# Refining an antibody Fv against a ChsH2 OB-fold protein

A lysine on one strand of the target stood out in the starting complex, where it was hydrogen-bonded by the antibody's CDR-L3. The target was a ChsH2 C-terminal OB-fold domain-containing protein from Bradyrhizobium.

Target sequence: MVRRIALRDDLFVEGPPPRLVCGKCFETGEISYPLRADARDRVEVDGAGTLLNFTRVLRGIPGLNTSFAIGLIKLDAGPVLTAPLVDWENADLRSGARVSMVIGEIKRDASGNVFVGPKFRPAESVGT

Starting Fv: VH: QVQLLESGAVLARPGTSVKISCKASGFTSTSLNMHWVKQRPGQGLEWIGGNYPKYDLTMYDPKFQGRVTITADTSTSTVFMELSSLRSEDTAVYYCARIFGMGLDYWGQGTLVTVSS VL: DIQMTQSPSSLSASVGDRVTITCKASQDIELDLSWYQQKPEKAPKSLIYYSFLLDDGVPSRFSGSGSGTDYTLTISSLQPEDFATYYCLQDLDFPYTFGGGTKVEIK

Co-folded model of the target and the binder:
Amino acid sequence: MVRRIALRDDLFVEGPPPRLVCGKCFETGEISYPLRADARDRVEVDGAGTLLNFTRVLRGIPGLNTSFAIGLIKLDAGPVLTAPLVDWENADLRSGARVSMVIGEIKRDASGNVFVGPKFRPAESVGT
Amino acid sequence: QVQLLESGAVLARPGTSVKISCKASGFTSTSLNMHWVKQRPGQGLEWIGGNYPKYDLTMYDPKFQGRVTITADTSTSTVFMELSSLRSEDTAVYYCARIFGMGLDYWGQGTLVTVSS
Amino acid sequence: DIQMTQSPSSLSASVGDRVTITCKASQDIELDLSWYQQKPEKAPKSLIYYSFLLDDGVPSRFSGSGSGTDYTLTISSLQPEDFATYYCLQDLDFPYTFGGGTKVEIK
């Protein structure tokens, strides 16, 4: 049996739609990710945002040239975060691209437990 | 104030057991995903195991499998590590540490366990 | 198990020096590496997670880099409070494993 485990409690809420768990500063209203240990207020924010930059990371599998991308994302709600990018094979991976969050596999242990967390994919164009 | 407070130092005889507590207080999150780390005097850090109470999941380094038990009491925000069949190489400081997404972001002050002959 | 080889095991440096510490993993750890500072008789303190992200309150003179199997912690201008032992940790797969540590000593 495969367990689907949040990489950490209080990073995200399942959907639909999935949302990020953020802290809100009581005095300034500033929203921060991830939830700080001393945050007074907890808020859930939409995972829509803009890709600021990205880097490709090659996985060292002998005989295979595999890669994935890590993005720096500015959420519409304000916070900037780093997360894996997915579903970019047929999309224009560029600075300024619109992205939306999904929850997907971050790592898998030898016992078959799947640790899941936020990933970002190209946002679908609607009525452009 | 955010704190992981571990129970006090223990002097134990070989072949006995010790149970160490780690109480979380002041955290906004109620997560009790705690990992335990051993450090022998003058030595480096060694991971023992971790516990994810929400998922009824506990993992141990094979070196400690069968002698260590990690449990949690969510009603008191406390995690425990019990080490049995104590031997001299178990003399060490034992840290609890919270996993917060990636890495161990908060650490207890450590519990010294001394196993004397 | 994933083996972490940390180097050097110790180094001597002066205030203001640039210090570089490396960890090499026995396999690709996909940026799942964190760095910790430990002063004598104290618990470790988190510095960097996910290879390059600074933890809250960590001075900007600390930086992390690397990918795949090779990771680096850099202190751009060593300060008196930075003399300590530094450890890396991989948290990609169980059991999690620490590097052997690097003691940074005053020259």

All structures and outcomes were computed, with a predicted interface, not an assay, deciding each comparison. Binder residues carry the prefix VH or VL and are numbered sequentially along each chain; unprefixed residues belong to the target. Each candidate was built on the best design so far, called the template.

## 1. VH K54R, VH L57F and VL D91N

These substitutions were predicted to benefit binding and were carried forward. VH K54 had lacked a steady contact, whereas arginine formed a salt bridge with D9. VH F57 kept the leucine's contact with R3 and spread its broader ring over I5 and N113. VL N91 preserved a main-chain hydrogen bond to K107, which also gained a salt bridge from VL D32. Both charge pairing and packing could have contributed.

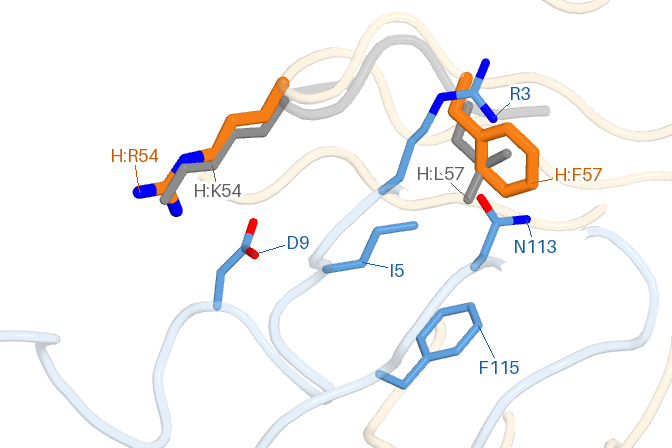
VH L57F and VH K54R, with old side chains gray, new ones orange, and target R3, I5, D9, N113 and F115 blue. These views use one predicted model apiece and draw its polar contacts as dashes; the text goes by what most predictions agree on, which may be fewer bonds.

## 2. VH M102L and VL F52R

Predicted affinity after this pair improved, and the candidate became the template. VH M102 had rested against I106, while the branched leucine settled on L7. VL R52 gave up the phenylalanine's packing on I70 and only grazed V57. Elsewhere, VL L31 met R59, VL D32 packed against K107 and VL S67 reached L58, although VL E30 lost its salt bridge with R59. The gain may have come from this wider repacking.

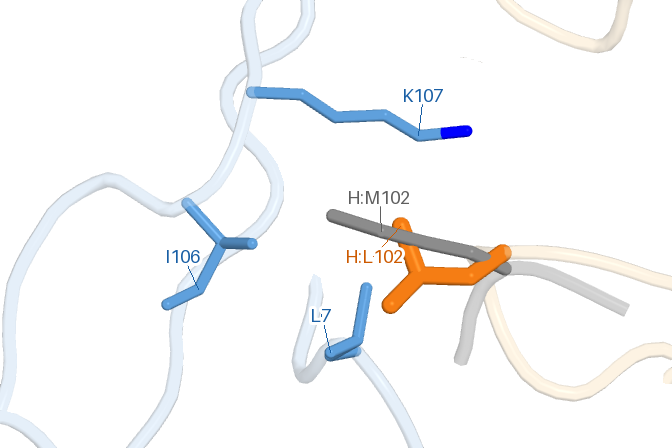
VH M102L beside target L7, I106 and K107.

## 3. VL L31I and VL N91D

With the template as the baseline, these substitutions greatly lowered predicted affinity and were discarded. VL L31 had lain against R59 and F68; in a shifted pose, isoleucine met I70 instead. VL D91 only brushed K107, and VH G101 lost its main-chain hydrogen bonds to L7 and K107. Isoleucine branches closer to the backbone than leucine and may have fitted poorly, but the pair could not separate the two effects.

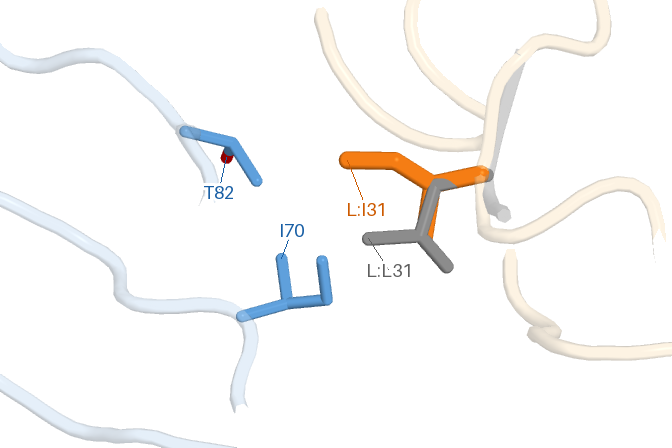
VL L31I near target I70 and T82, with the old binder laid onto the new pose.

## 4. VH F27W, VH D105N and VL D28M

Relative to the template, this set greatly weakened the modelled association and was not kept. VH W27 still packed on A37, VH N105 lost a marginal contact with R8, and VL M28 left I61 to skim R59. The pose shifted, and VH T28 lost its hold on L35 and the A37 backbone. New contacts, including a salt bridge from VH R98 to D10, apparently did not compensate.

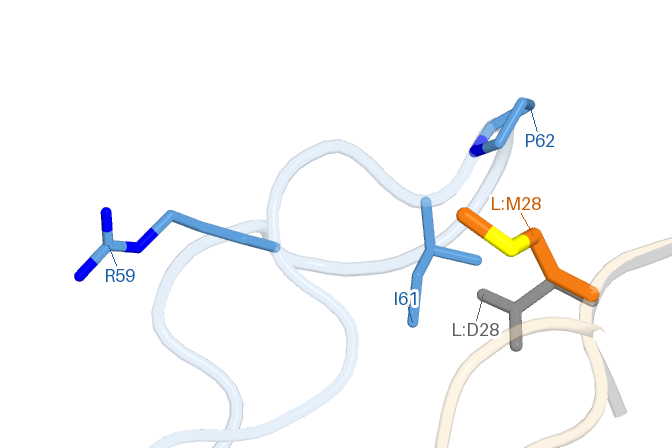
VL D28M near target R59, I61 and P62, with the old binder laid onto the new pose.

## 5. VH G101A and VL D93L

Placed in the template, these substitutions shifted predicted binding very unfavorably and were dropped. No reliable pose emerged, so only the old contacts offered clues. The VH G101 main chain had bonded to L7 and K107, an approach that even a methyl group might obstruct. VL D93 had hydrogen-bonded to the A110 backbone, which a leucine side chain cannot do.

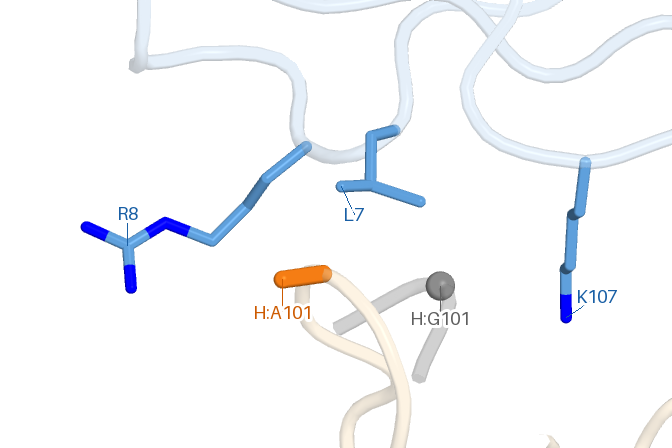
VH G101A laid onto the template's pose near target L7, R8 and K107.

## 6. VL L31Y and VL D93S

This pair was predicted to be highly detrimental to binding, and the template stood. The candidate could not be placed with confidence. Tyrosine may have been too bulky where VL L31 had met R59 and F68, and serine may have been too short to reproduce the bond from VL D93 to the A110 backbone.

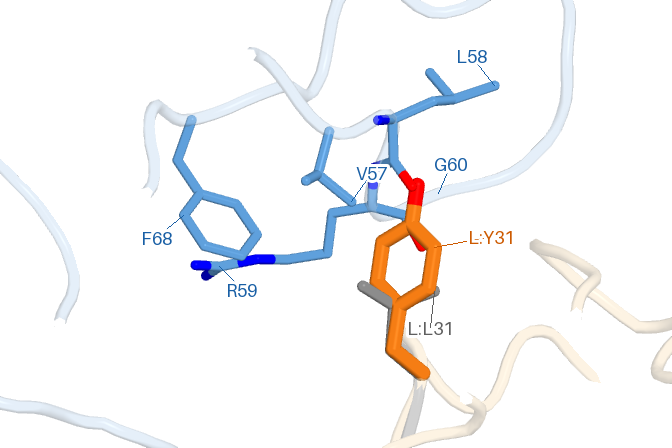
VL L31Y laid onto the template's pose near target V57, L58, R59, G60 and F68.

## 7. VH T28P, VH F57W and VL Y96Q

Computed affinity after these substitutions was reduced, and none was retained. VH P28 still touched L35, but proline has neither an amide hydrogen nor a hydroxyl, and the threonine's bonds to the A37 and A39 backbone disappeared. VH F27 and VH Y106 also released A37. VH W57 added packing on F115, while VL Q96 lost a faint contact with K107. Loosening the A37 loop probably outweighed the extra aromatic surface.

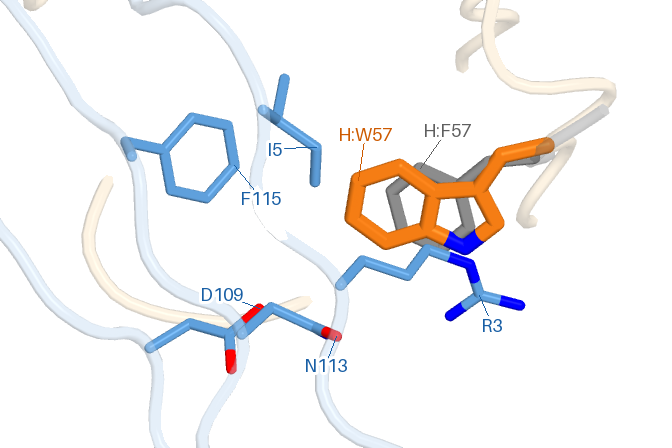
VH F57W among target R3, I5, D109, N113 and F115.

## 8. VH R54S and VH F57L

Against the template baseline, this pair sharply lowered expected affinity and was rejected. There was no dependable pose to inspect. Serine could not replace the salt bridge from VH R54 to D9, and leucine offered less surface than VH F57 had presented to R3, I5 and N113. The result suggested that at least one of these CDR-H2 residues mattered, without showing which.

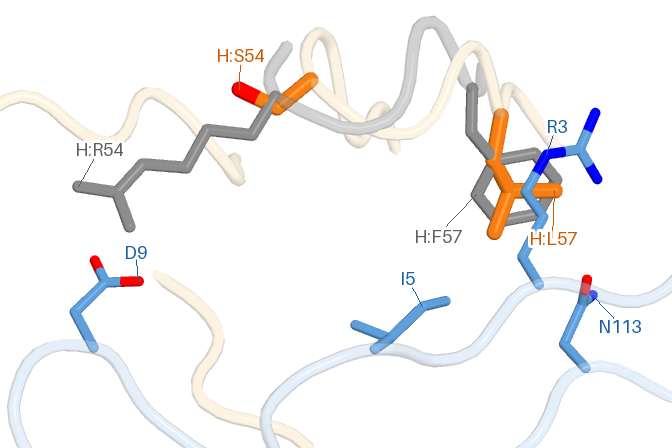
VH F57L and VH R54S near target R3, I5, D9 and N113.

## 9. VH G103L and VL N91D

These substitutions strengthened the predicted association, giving a new template. VL D91 kept the asparagine's main-chain bond to K107 and added a salt bridge to it. VH L103, like the glycine, made no steady target contact, so any effect was presumably indirect. VH S29 gained bonds to D9 and D10, and VH T28 exchanged L35 for R42, while VH F57 left I5 and VH G101 lost its bond to K107.

The same aspartate had made no salt bridge in candidate 3, so its value seemed to depend on the accompanying substitution.

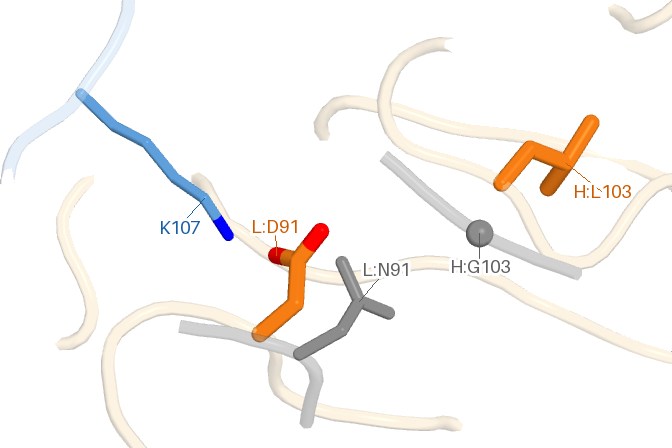
VL N91D and VH G103L, shown with target K107.

## 10. VL L31I and VL L92I

Introduced into the template, this pair moved computed binding far in the unfavorable direction and was set aside. VL L31 had covered V57, R59 and F68, but isoleucine again met I70 instead. VL I92 merely traded glancing contacts with R108 and D109 for one with K107. The parallel with candidate 3 cast suspicion on VL L31I, although it was never tested alone.

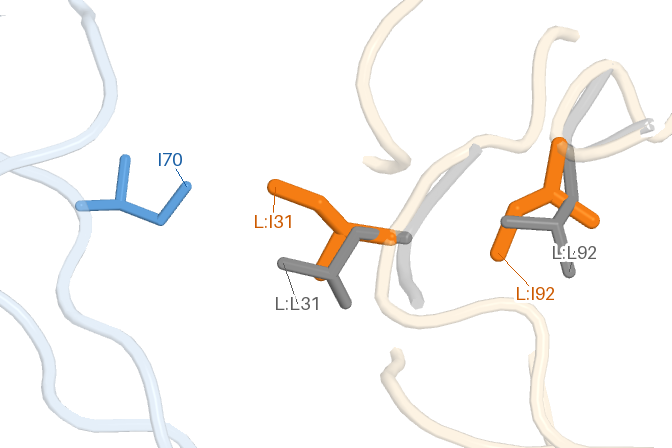
VL L31I and VL L92I with target I70, the old binder laid onto the new pose.

## 11. VL D56G and VL D91P

These substitutions were expected to be strongly detrimental to binding and were not adopted. The complex had no trustworthy pose. VL D56 had only grazed P34, whereas VL D91 had held K107 through both main chain and charge. Proline removed that charge and could have distorted the loop, making it the likelier cause.

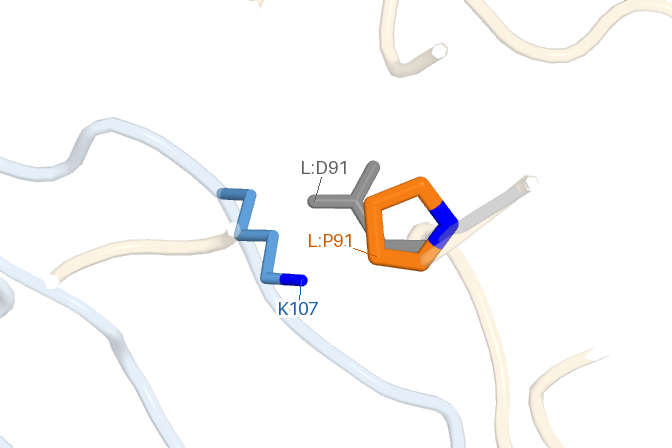
VL D91P laid onto the template's pose beside target K107.

## 12. VH T28I, VH Y55H and VH L102F

Predicted affinity after this set was greatly reduced, leaving the template unchanged. With the pose uncertain, several explanations remained open. Isoleucine lacked the hydroxyl that VH T28 had offered to A37 and A39. Histidine might not match the reach of VH Y55, which had lain along R4 and I5 and bonded to A6 and D9. Phenylalanine may have crowded the place VH L102 occupied against L7 and K107.

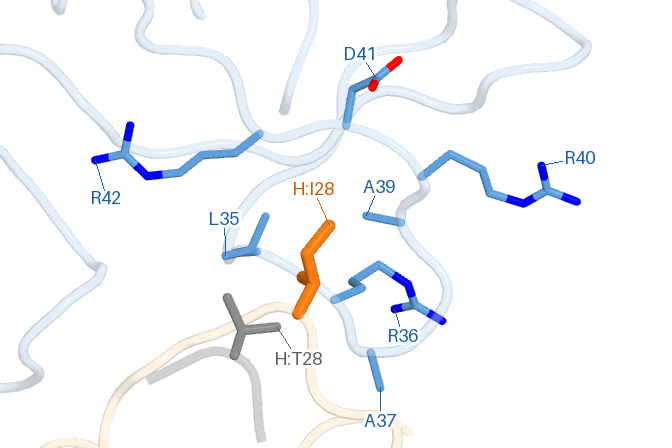
VH T28I near target L35, A37, A39 and R42.

## 13. VH F100L and VL L92S

Compared with the template, this pair lowered modelled affinity steeply and was discarded. No convincing pose was found. The VH F100 ring had packed against R8, D9 and L11, a surface that leucine might cover incompletely. VL L92 had scarcely touched R108 and D109, so its contacts explained little.

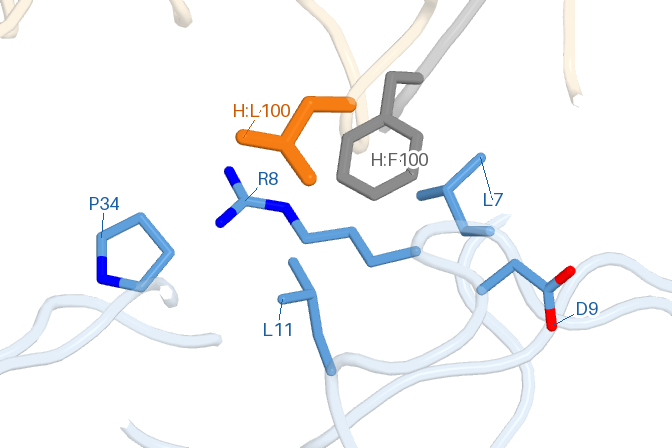
VH F100L among target L7, R8, D9, L11 and P34.

## 14. VH S31F and VH G101E

Relative to the template, these substitutions severely weakened the computed association and were dropped. The binder's placement was unresolved. VH S31 had hydrogen-bonded to D9, a role unavailable to a phenyl ring. Glutamate added bulk and charge where VH G101 had paired with the L7 backbone. Either could have disrupted a close fit.

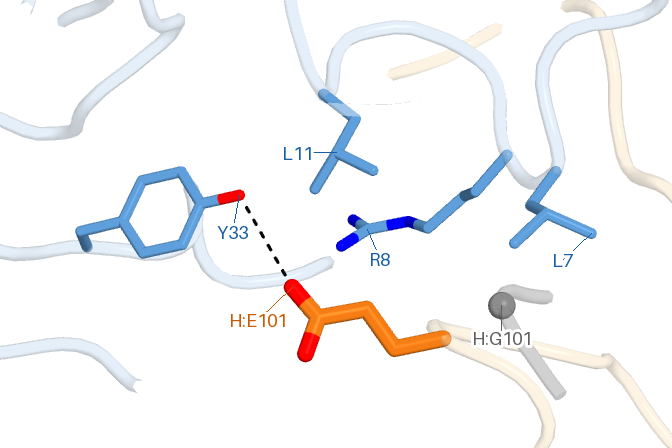
VH G101E near target L7, R8, L11 and Y33.

## 15. VH G101S and VL Y50H

In the template, this pair shifted expected binding very unfavorably and was not kept. The pose was again unreliable. Histidine offered a smaller, more polar ring where VL Y50 had packed on F68 and I70. Alanine, glutamate and serine in place of VH G101 had now all accompanied large losses, suggesting a need for glycine's size or flexibility, though each came with another substitution.

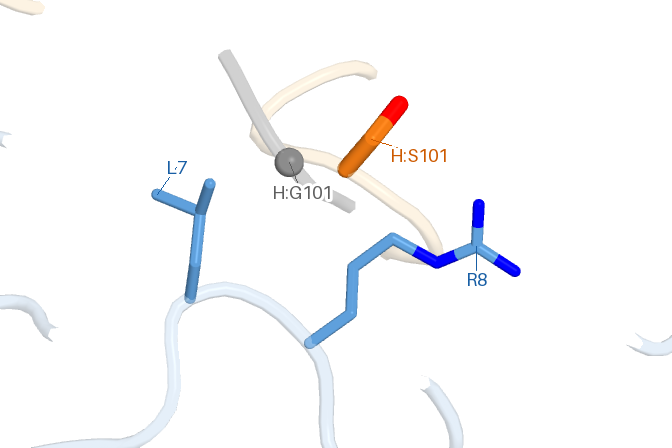
VH G101S beside target L7 and R8.

## 16. VH T28F, VH Y55V and VH F100D

This set was predicted to be detrimental to binding, and the template was retained. VH F28 kept the main-chain bond to A37 and packed along A39 to R42, but lost the hydroxyl's bonds. VH V55 only brushed R4 and I5, giving up the tyrosine's hydrogen bonds. VH D100 formed a salt bridge with R8 but left D9 and L11. The new interactions apparently fell short of those they replaced.

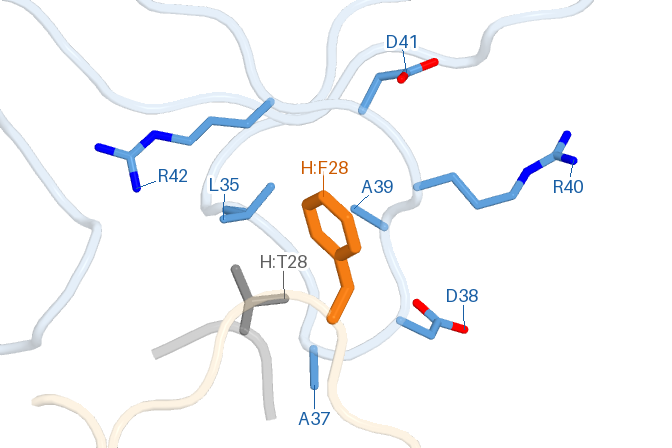
VH T28F near target L35 and A37 to R42.

## 17. VH T30A and VL D91G

Modelled affinity after this pair was far lower, and it was rejected. No pose could be assigned confidently. VH T30 had made only slight contact with D10, whereas glycine removed the salt bridge from VL D91 to K107 and may have loosened the loop. That seemed the more plausible explanation.

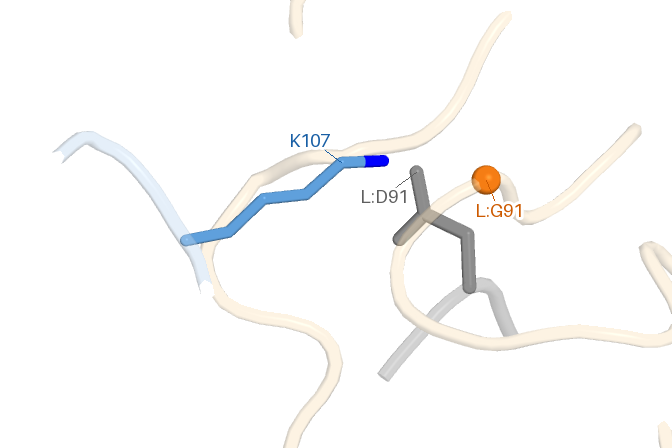
VL D91G beside target K107.

## The final design and what the target wanted

Candidate 9 was the best overall, with predicted binding far better than the start. It carried VH K54R, VH L57F, VH M102L, VH G103L and VL F52R; VL D91 had returned to its original identity.

Final Fv: VH: QVQLLESGAVLARPGTSVKISCKASGFTSTSLNMHWVKQRPGQGLEWIGGNYPRYDFTMYDPKFQGRVTITADTSTSTVFMELSSLRSEDTAVYYCARIFGLLLDYWGQGTLVTVSS VL: DIQMTQSPSSLSASVGDRVTITCKASQDIELDLSWYQQKPEKAPKSLIYYSRLLDDGVPSRFSGSGSGTDYTLTISSLQPEDFATYYCLQDLDFPYTFGGGTKVEIK

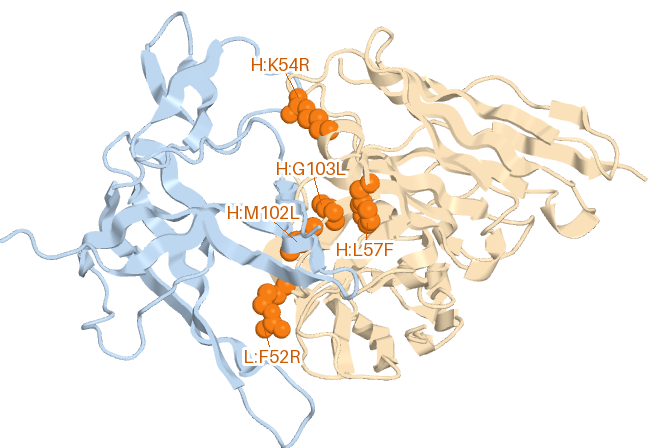
The final complex, with the target pale blue, the binder pale orange and side chains that differ from the start as orange spheres.

Because substitutions always came in groups, the preferences at single positions remained inferences. Along R3 to L11, the predictions favored aromatic packing from VH Y55, VH F57 and VH F100, a positive VH R54 against D9 and D10, and small hydrogen-bonding residues such as VH S29 and VH S31. At L7 they favored VH G101 for backbone pairing, with the aliphatic VH L102 beside it.

At K107, the preferred partner was VL D91, supplying a main-chain bond and a negative charge, although asparagine was tolerated. The A37 loop suited the amide and hydroxyl of VH T28, and the A110 backbone suited VL D93. The patch around F68 favored VL L31 and the aromatic VL Y50.

The predictions disfavored candidates that gave VH G101 a side chain, replaced VL L31 with isoleucine or tyrosine, replaced VL D91 with proline or glycine, or traded the hydrogen bonds of VH T28 and VH Y55 for nonpolar surface.